The target is a YHS domain-containing protein: MKNTIKTTVLIFALAISSITFGQDKKANNIDNSNIALAGYSPVSYLDLGLAQIGNKAYKSEYNKVAYYFTSEEQKKTFDKNPEKYLPQYGGYCAFGVYAGAKFRVDPNKFMVKDGKYYLFLNNVELDAKQLWLAEKNHSKLKSTADTNWKQLSKTYN

The starting design is a 66-residue minibinder: LKMLKKIYRFLSTTKNVAQRLLAATEANPQSDADYEEIENLKSEIAELKLMMGKTQARIDAEEAKL

A model of the two together, with the target as the first chain:
Amino acid sequence: MKNTIKTTVLIFALAISSITFGQDKKANNIDNSNIALAGYSPVSYLDLGLAQIGNKAYKSEYNKVAYYFTSEEQKKTFDKNPEKYLPQYGGYCAFGVYAGAKFRVDPNKFMVKDGKYYLFLNNVELDAKQLWLAEKNHSKLKSTADTNWKQLSKTYN
Amino acid sequence: LKMLKKIYRFLSTTKNVAQRLLAATEANPQSDADYEEIENLKSEIAELKLMMGKTQARIDAEEAKL
């Protein structure tokens, strides 16, 4: 396997050129310190419907990904059922995944629906949350994004 | 076809913004975070170009059916 990676030449370079970066963008949108959600609390997103930056004093690790919280109470809530509080699509842009690619997000741009939360790319020219909402068909977009995610979660950028 | 064109515009707009951010950050990098951002933007731009090409091919295929 390692020899195959080393011998995968130019064609593979775009798909697995990041094998030695020290950042795994495969299934989780994390920084170089393995922190998810840019340090924003998953419990605040899901339970409060708020984008709140957490504190490293209140931290948990789940499947080698670090999550921050705004309080010890939120940390305890997460630790009782971490799977419940994970973002859809590893915290990558939901509209991006629908479109077939993984993009970083604005942690202030999110949506909570049906017990799940979704994050979106947002910049001065483009608001991916508004693109998602403008389709007026969450179920259809979600179905396609879920299908694409099965493949995207297994590949490097 | 209409949705494919919306996806293409999303990808194209995102690439243009990323290219402007890359140029601005490369002109005056001030921290380790800036150098990390430069590498992230380069990777994102490469992915965006790839996806735009795939999306354009799908648009061309659908338009050929008309």

The site centers on a hydrophobic patch formed by target Phe95, Tyr98, Ala99 and Leu131 in helices and Phe103 and Leu126 in loops, bordered by the charged Arg104, Glu125 and Glu135. Two binder helices lie against it. All structures here are computed, and every effect on binding is a prediction rather than a measurement. Each mutant is compared with the parent sequence, meaning the best design so far.

## Mutant 1

Q: Is binding to the target diminished in the Thr14→His mutant?

A: No; predicted binding is greatly enhanced. On binder helix 1, threonine only grazes target Leu121 and Leu126. Histidine rests against both and reaches target Phe103, so its ring probably fills space that threonine leaves empty. This mutant becomes the parent sequence.

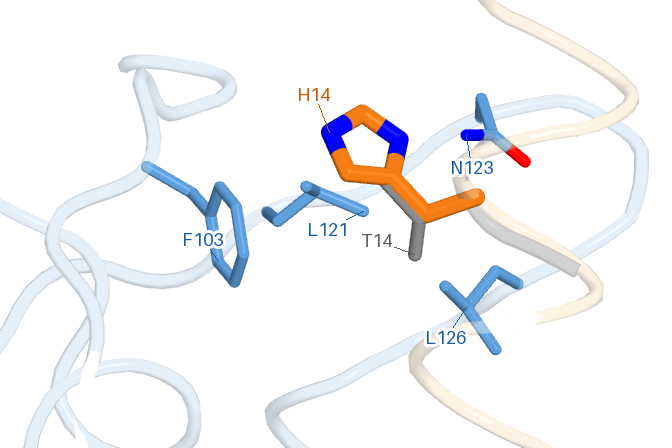
Thr14→His beside target Phe103, Leu121 and Leu126, with the old side chain gray, the new one orange and target residues blue. In every panel, a dashed line is a polar contact in that particular model; some don't hold up in repeat predictions, and the text doesn't count them.

## Mutant 2

Q: So if I introduce Glu36→Thr, does binding go down?

A: Yes, it is predicted to drop. This helix 2 glutamate hydrogen-bonds to the side chain and backbone of target Asn32. Threonine touches target Phe21 instead, apparently a poor trade for those polar contacts. Glu36 stays.

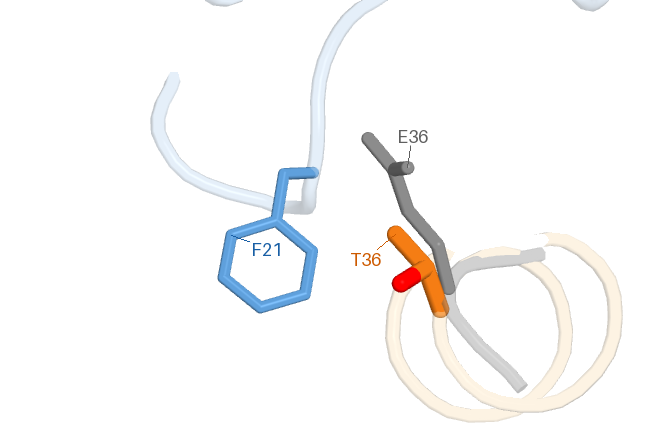
Glu36→Thr near target Phe21, with the old binder laid onto the new pose.

## Mutant 3

Q: If we swap in Asn40→Asp, does the binder hold onto the target any differently?

A: Yes, its modeled hold weakens. Asparagine on helix 2 lies against target Arg104, and aspartate turns that contact into a salt bridge. That looks favorable, so the contacts do not explain the loss. Asn40 stays.

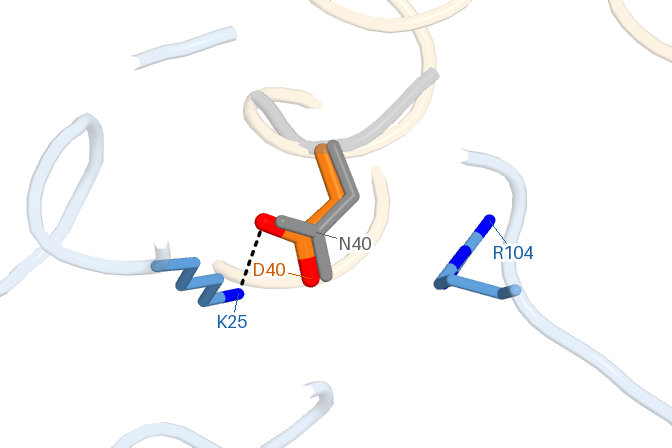
Asn40→Asp with target Lys25 and Arg104.

## Mutant 4

Q: Does Lys2→Arg/Glu47→Gln undermine what the parent sequence already does well?

A: No, it builds on it, improving predicted binding. On helix 1, Arg2 forms a salt bridge to target Glu135 where lysine has no lasting contact, and nearby binder Lys6 gains contacts with target Leu131 and Glu135. On helix 2, Glu47 rests on target Ala101, whereas Gln47 only brushes it and target Asn157. Neither change can be credited alone, and both are carried forward.

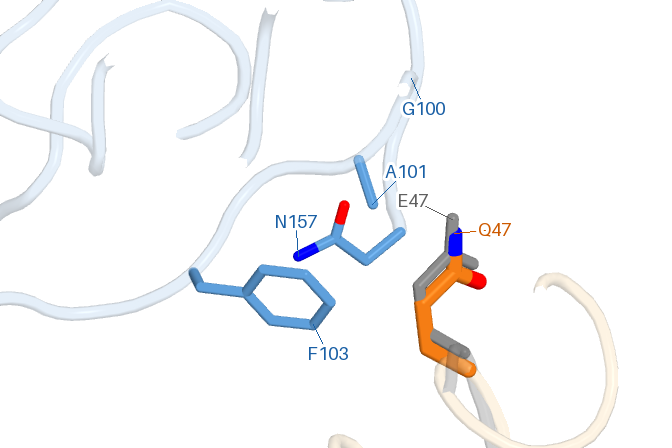
Glu47→Gln near target Gly100, Ala101, Phe103 and Asn157.

## Mutant 5

Q: If we make Val17→Ser, do we lose affinity?

A: Yes, predicted affinity falls. Valine on helix 1 fits against target Asn123 and Glu125. Serine offers a hydrogen bond to that glutamate, which seems not to repay the lost packing. Val17 stays.

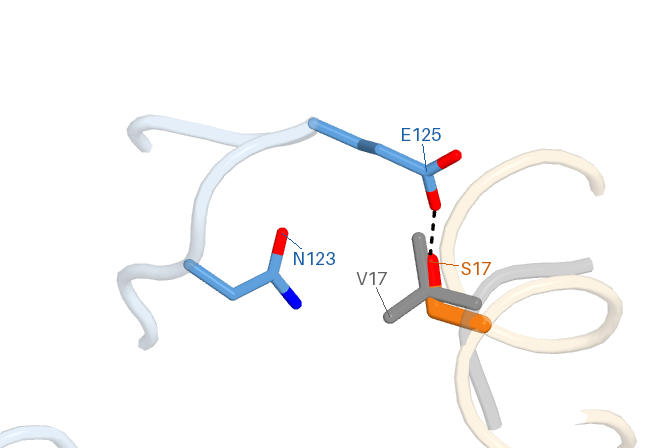
Val17→Ser beside target Asn123 and Glu125.

## Mutant 6

Q: Is binding diminished in the Ile7→Val/Phe10→Val mutant?

A: Yes, predicted binding is sharply diminished. On helix 1, Ile7 covers target Tyr98 and Ala99, while Phe10 nestles among target Phe95, Gly96, Ala99, Phe103, Leu126 and Leu131. The mutant cannot be placed reliably on the target, plausibly because too much hydrophobic bulk is gone. Neither change is kept.

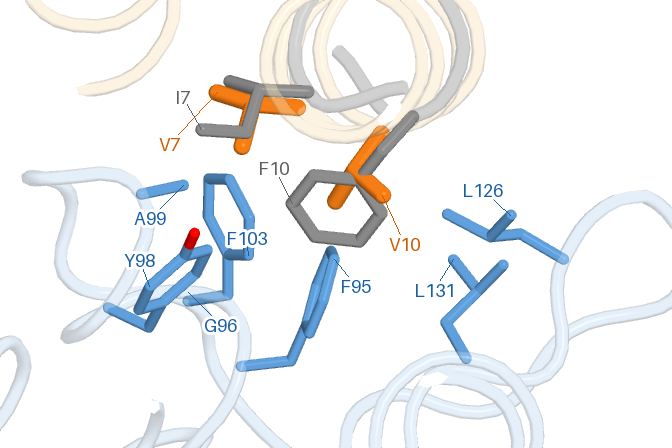
Ile7→Val/Phe10→Val among target Phe95, Tyr98, Ala99, Phe103, Leu126 and Leu131.

## Mutant 7

Q: So if I introduce Leu48→Tyr, does binding go down?

A: Yes, computed binding drops steeply. Leucine on helix 2 meets target Phe103, but tyrosine leaves the binding arrangement uncertain. There may be no room for the larger ring. The change is set aside.

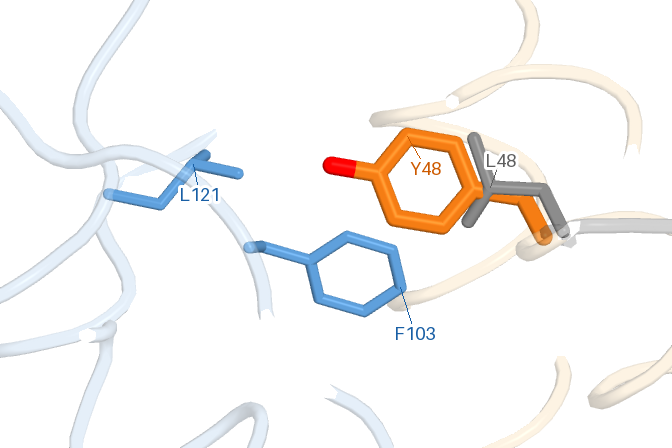
Leu48→Tyr near target Phe103 and Leu121, with the mutant laid onto the earlier design's pose.

## Mutant 8

Q: If we swap in Lys6→Tyr, does the binder hold on any differently?

A: Yes, its predicted hold is far weaker. Like lysine at this helix 1 position, tyrosine touches target Phe95, Leu131 and Glu135 and hydrogen-bonds to that leucine's backbone. What disappears is the salt bridge to target Glu135, suggesting that the positive charge matters. Lys6 stays.

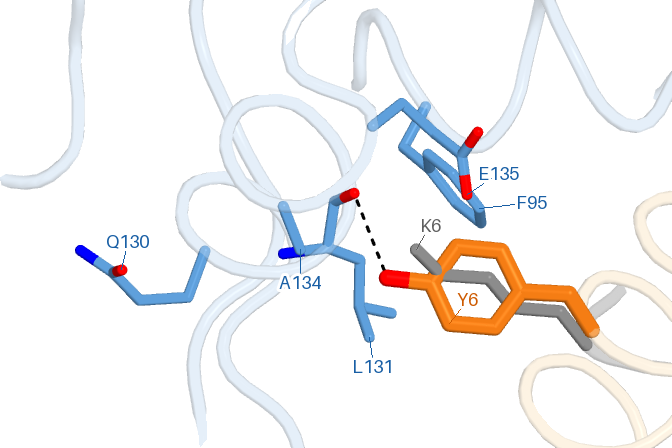
Lys6→Tyr beside target Phe95, Leu131 and Glu135.

## Mutant 9

Q: Does Ile7→Val/Asp32→Ala undermine what the parent sequence does well?

A: No, it keeps pace in the predictions. Valine preserves isoleucine's contacts with target Tyr98 and Ala99, and binder position 32, on helix 2, makes no stable contact either way. This points to Phe10→Val as the likelier cause of the loss in mutant 6. The parent sequence is unchanged.

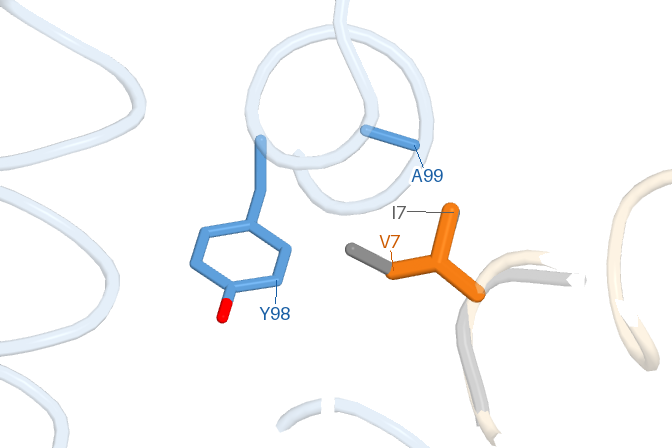
Ile7→Val beside target Tyr98 and Ala99.

## Mutant 10

Q: If we make Glu36→Leu/Glu44→Gln, do we lose affinity?

A: Yes, expected affinity falls a long way. On helix 2, Glu36 hydrogen-bonds to target Asn32 and Glu44 forms a salt bridge with target Arg104. Leucine's side chain cannot hydrogen-bond and glutamine has no charge, so either could contribute, though the mutant yields no dependable bound structure. Both glutamates stay.

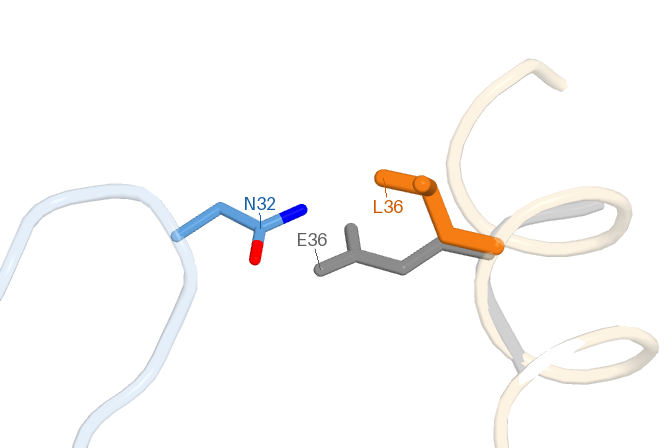
Glu36→Leu near target Asn32, with the mutant laid onto the earlier design's pose.

## Mutant 11

Q: Is binding diminished in the Val17→Gly mutant?

A: Yes, modeled binding is greatly diminished. Valine's packing against target Asn123 and Glu125 dwindles to a faint touch on the latter, and binder Lys6 loses its hydrogen bond to the backbone of target Leu131. Flexible glycine may also loosen helix 1. Val17 stays.

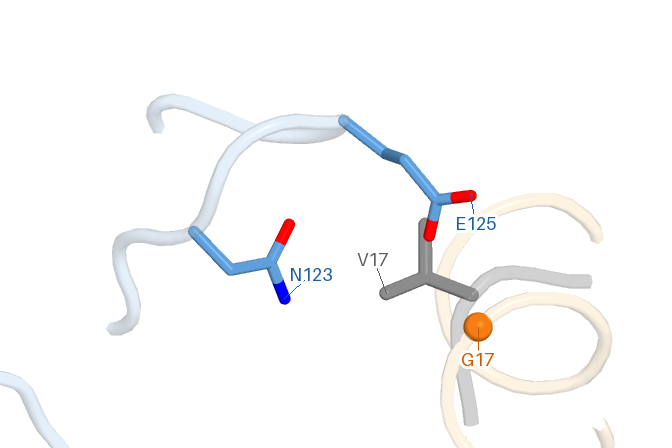
Val17→Gly beside target Asn123 and Glu125.

## Mutant 12

Q: So if I introduce Leu41→His, does binding go down?

A: Yes, it is predicted to drop sharply. Leucine on helix 2 only skims target Arg104, and histidine has no persistent contact. Yet the binder shifts, separating its Lys6 from target Leu131 and its Val17 from target Asn123. Leu41 may help position the helices, and it is retained.

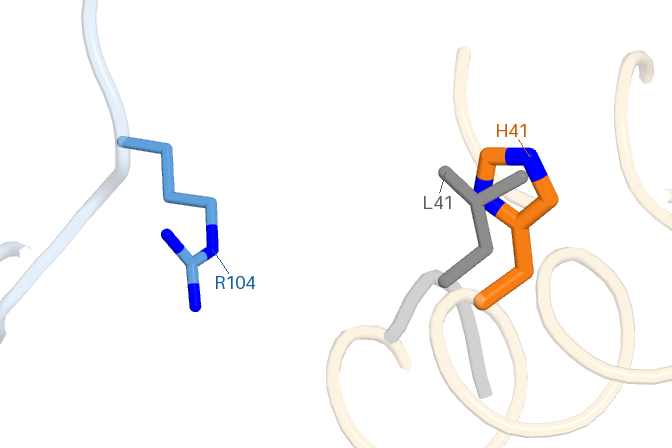
Leu41→His near target Arg104.

## Mutant 13

Q: If we swap in Leu48→Ala, does the binder hold on any differently?

A: Yes, it is predicted to hold on far better. Alanine still meets target Phe103, while binder Leu11 gains contact with target Ala99 and binder Glu36 with target Asp31. Given tyrosine's result here, a small side chain probably lets the helices settle more snugly. This mutant becomes the parent sequence.

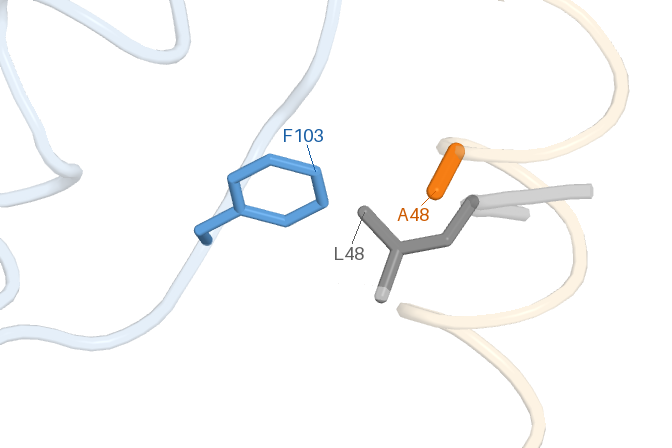
Leu48→Ala beside target Phe103.

## Mutant 14

Q: Does Asn40→Gln undermine what the parent sequence does well?

A: No, predicted binding keeps pace. Both neutral amides lie against target Arg104, so this position seems to accept extra length more readily than aspartate's negative charge. Asn40 stays.

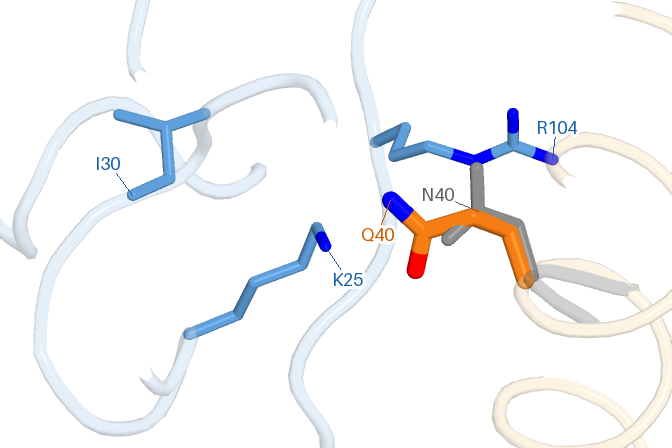
Asn40→Gln with target Lys25, Ile30 and Arg104.

## Mutant 15

Q: If we make Arg20→Ala, do we lose affinity?

A: No, computed affinity is about the same. Arginine on helix 1 forms a salt bridge with target Glu125, and alanine puts nothing in its place. The bridge appears dispensable, but with no gain, Arg20 stays.

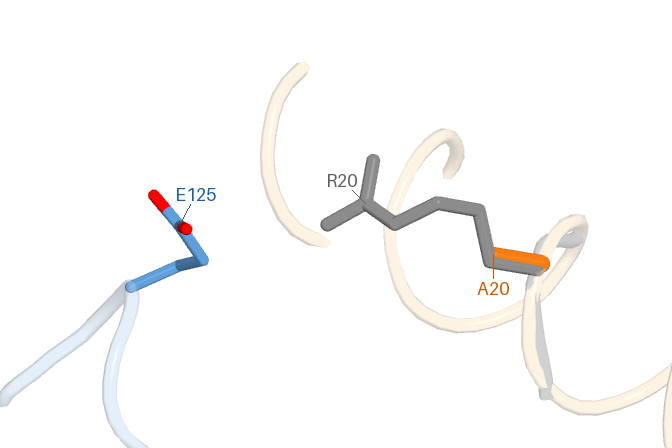
Arg20→Ala near target Glu125.

## Mutant 16

Q: Is binding diminished in the Met51→Gln/Arg58→Lys mutant?

A: No, predicted binding is essentially undiminished. On helix 2, glutamine rests on target Gly100 as the similarly sized methionine does, and neither side chain at position 58 engages the target steadily. Neither change is carried forward.

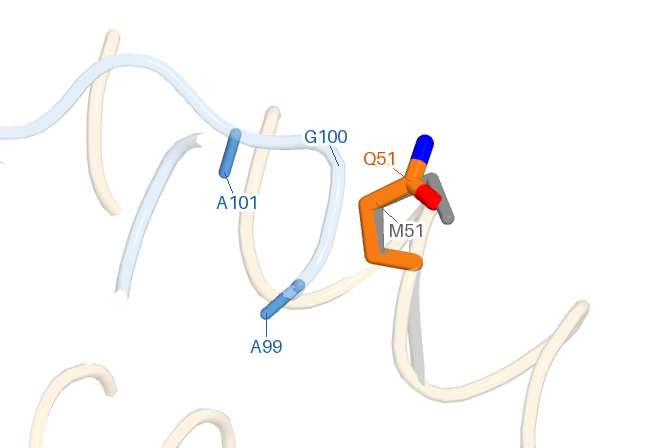
Met51→Gln beside target Ala99, Gly100 and Ala101.

## Mutant 17

Q: So if I introduce Glu36→Asp, does binding go down?

A: No, it is expected to hold steady. Glutamate now lies against target Asp31 and Asn32 and hydrogen-bonds to the latter's backbone. The shorter aspartate bonds to that asparagine's side chain, which may be enough. Glu36 stays.

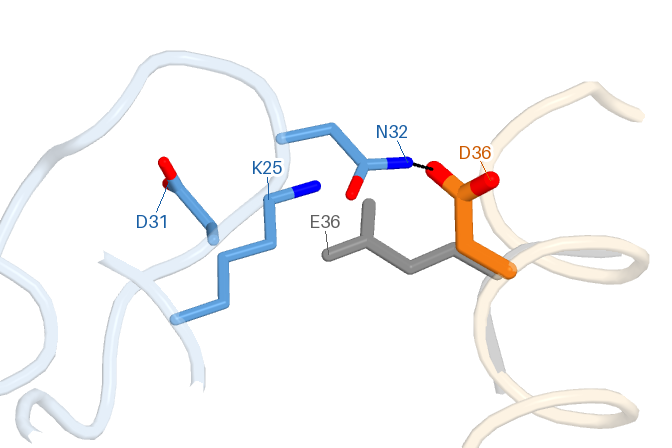
Glu36→Asp with target Lys25, Asp31 and Asn32.

## Mutant 18

Q: If we swap in Phe10→Tyr/Glu36→Tyr, does the binder hold on any differently?

A: Not really; the prediction is much as before. Tyr10 keeps phenylalanine's contacts, reaches target Leu121 and hydrogen-bonds to the backbone of target Gly96. Tyr36 still touches target Asp31 and Asn32 and extends to target Phe21 and Lys25. However, binder His14 loses packing with target Leu126, as does binder Glu44 with target Arg104, perhaps offsetting the gains. Neither change is kept.

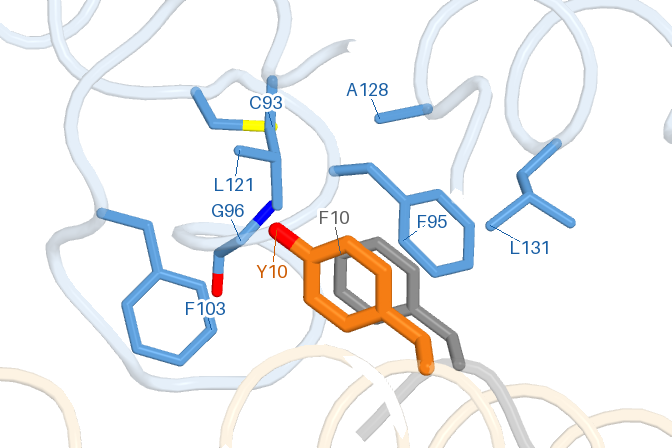
Phe10→Tyr among target Phe95, Gly96, Phe103, Leu121 and Leu131.

## Mutant 19

Q: Does Thr13→Leu undermine what the parent sequence does well?

A: No, modeled binding keeps pace. Threonine on helix 1 touches target Glu125 and Leu126. Leucine keeps only the latter, while binder Val17 regains contact with target Asn123, apparently an even exchange. Thr13 stays.

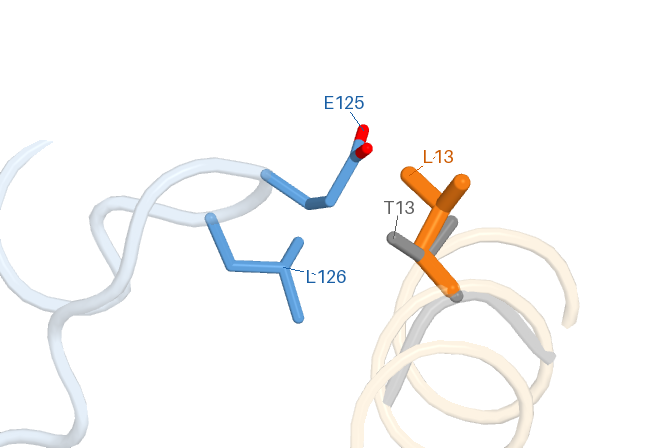
Thr13→Leu beside target Glu125 and Leu126.

## The best design

The best design carries Lys2→Arg/Thr14→His/Glu47→Gln/Leu48→Ala. It is predicted to bind far better than the starting design, and its interface is modeled with confidence.

Its sequence is: LRMLKKIYRFLSTHKNVAQRLLAATEANPQSDADYEEIENLKSEIAQAKLMMGKTQARIDAEEAKL

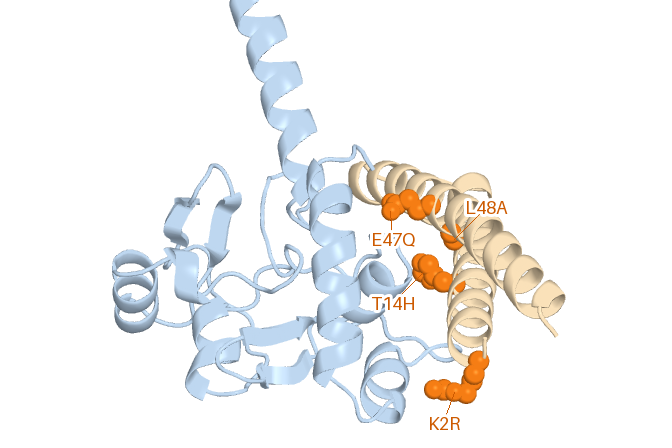
The whole final complex, with the target pale blue, the binder pale orange and side chains that differ from the start as orange spheres.

## What this target wants

The predictions favor side chains sized to the hydrophobic patch around target Phe103. On the binder, that means an aromatic ring at position 10, histidine rather than threonine at 14, and a small alanine at 48. Nonpolar Val17 and Leu41 appear to support the fit.

Around the patch, the predictions favor a positive charge at binder position 6 facing target Glu135, a neutral amide at 40 against target Arg104, and a side chain at 36 that reaches target Asn32. Binder Arg2, Glu44 and Gln47 are reasonable to retain, though each is tested only in a paired change. Binder positions 7, 13, 20 and 51 tolerate at least one alternative.

On the binder, the predictions argue against tyrosine at 6 or 48, serine or glycine at 17, threonine at 36, aspartate at 40, histidine at 41 and, probably, losing the ring at 10.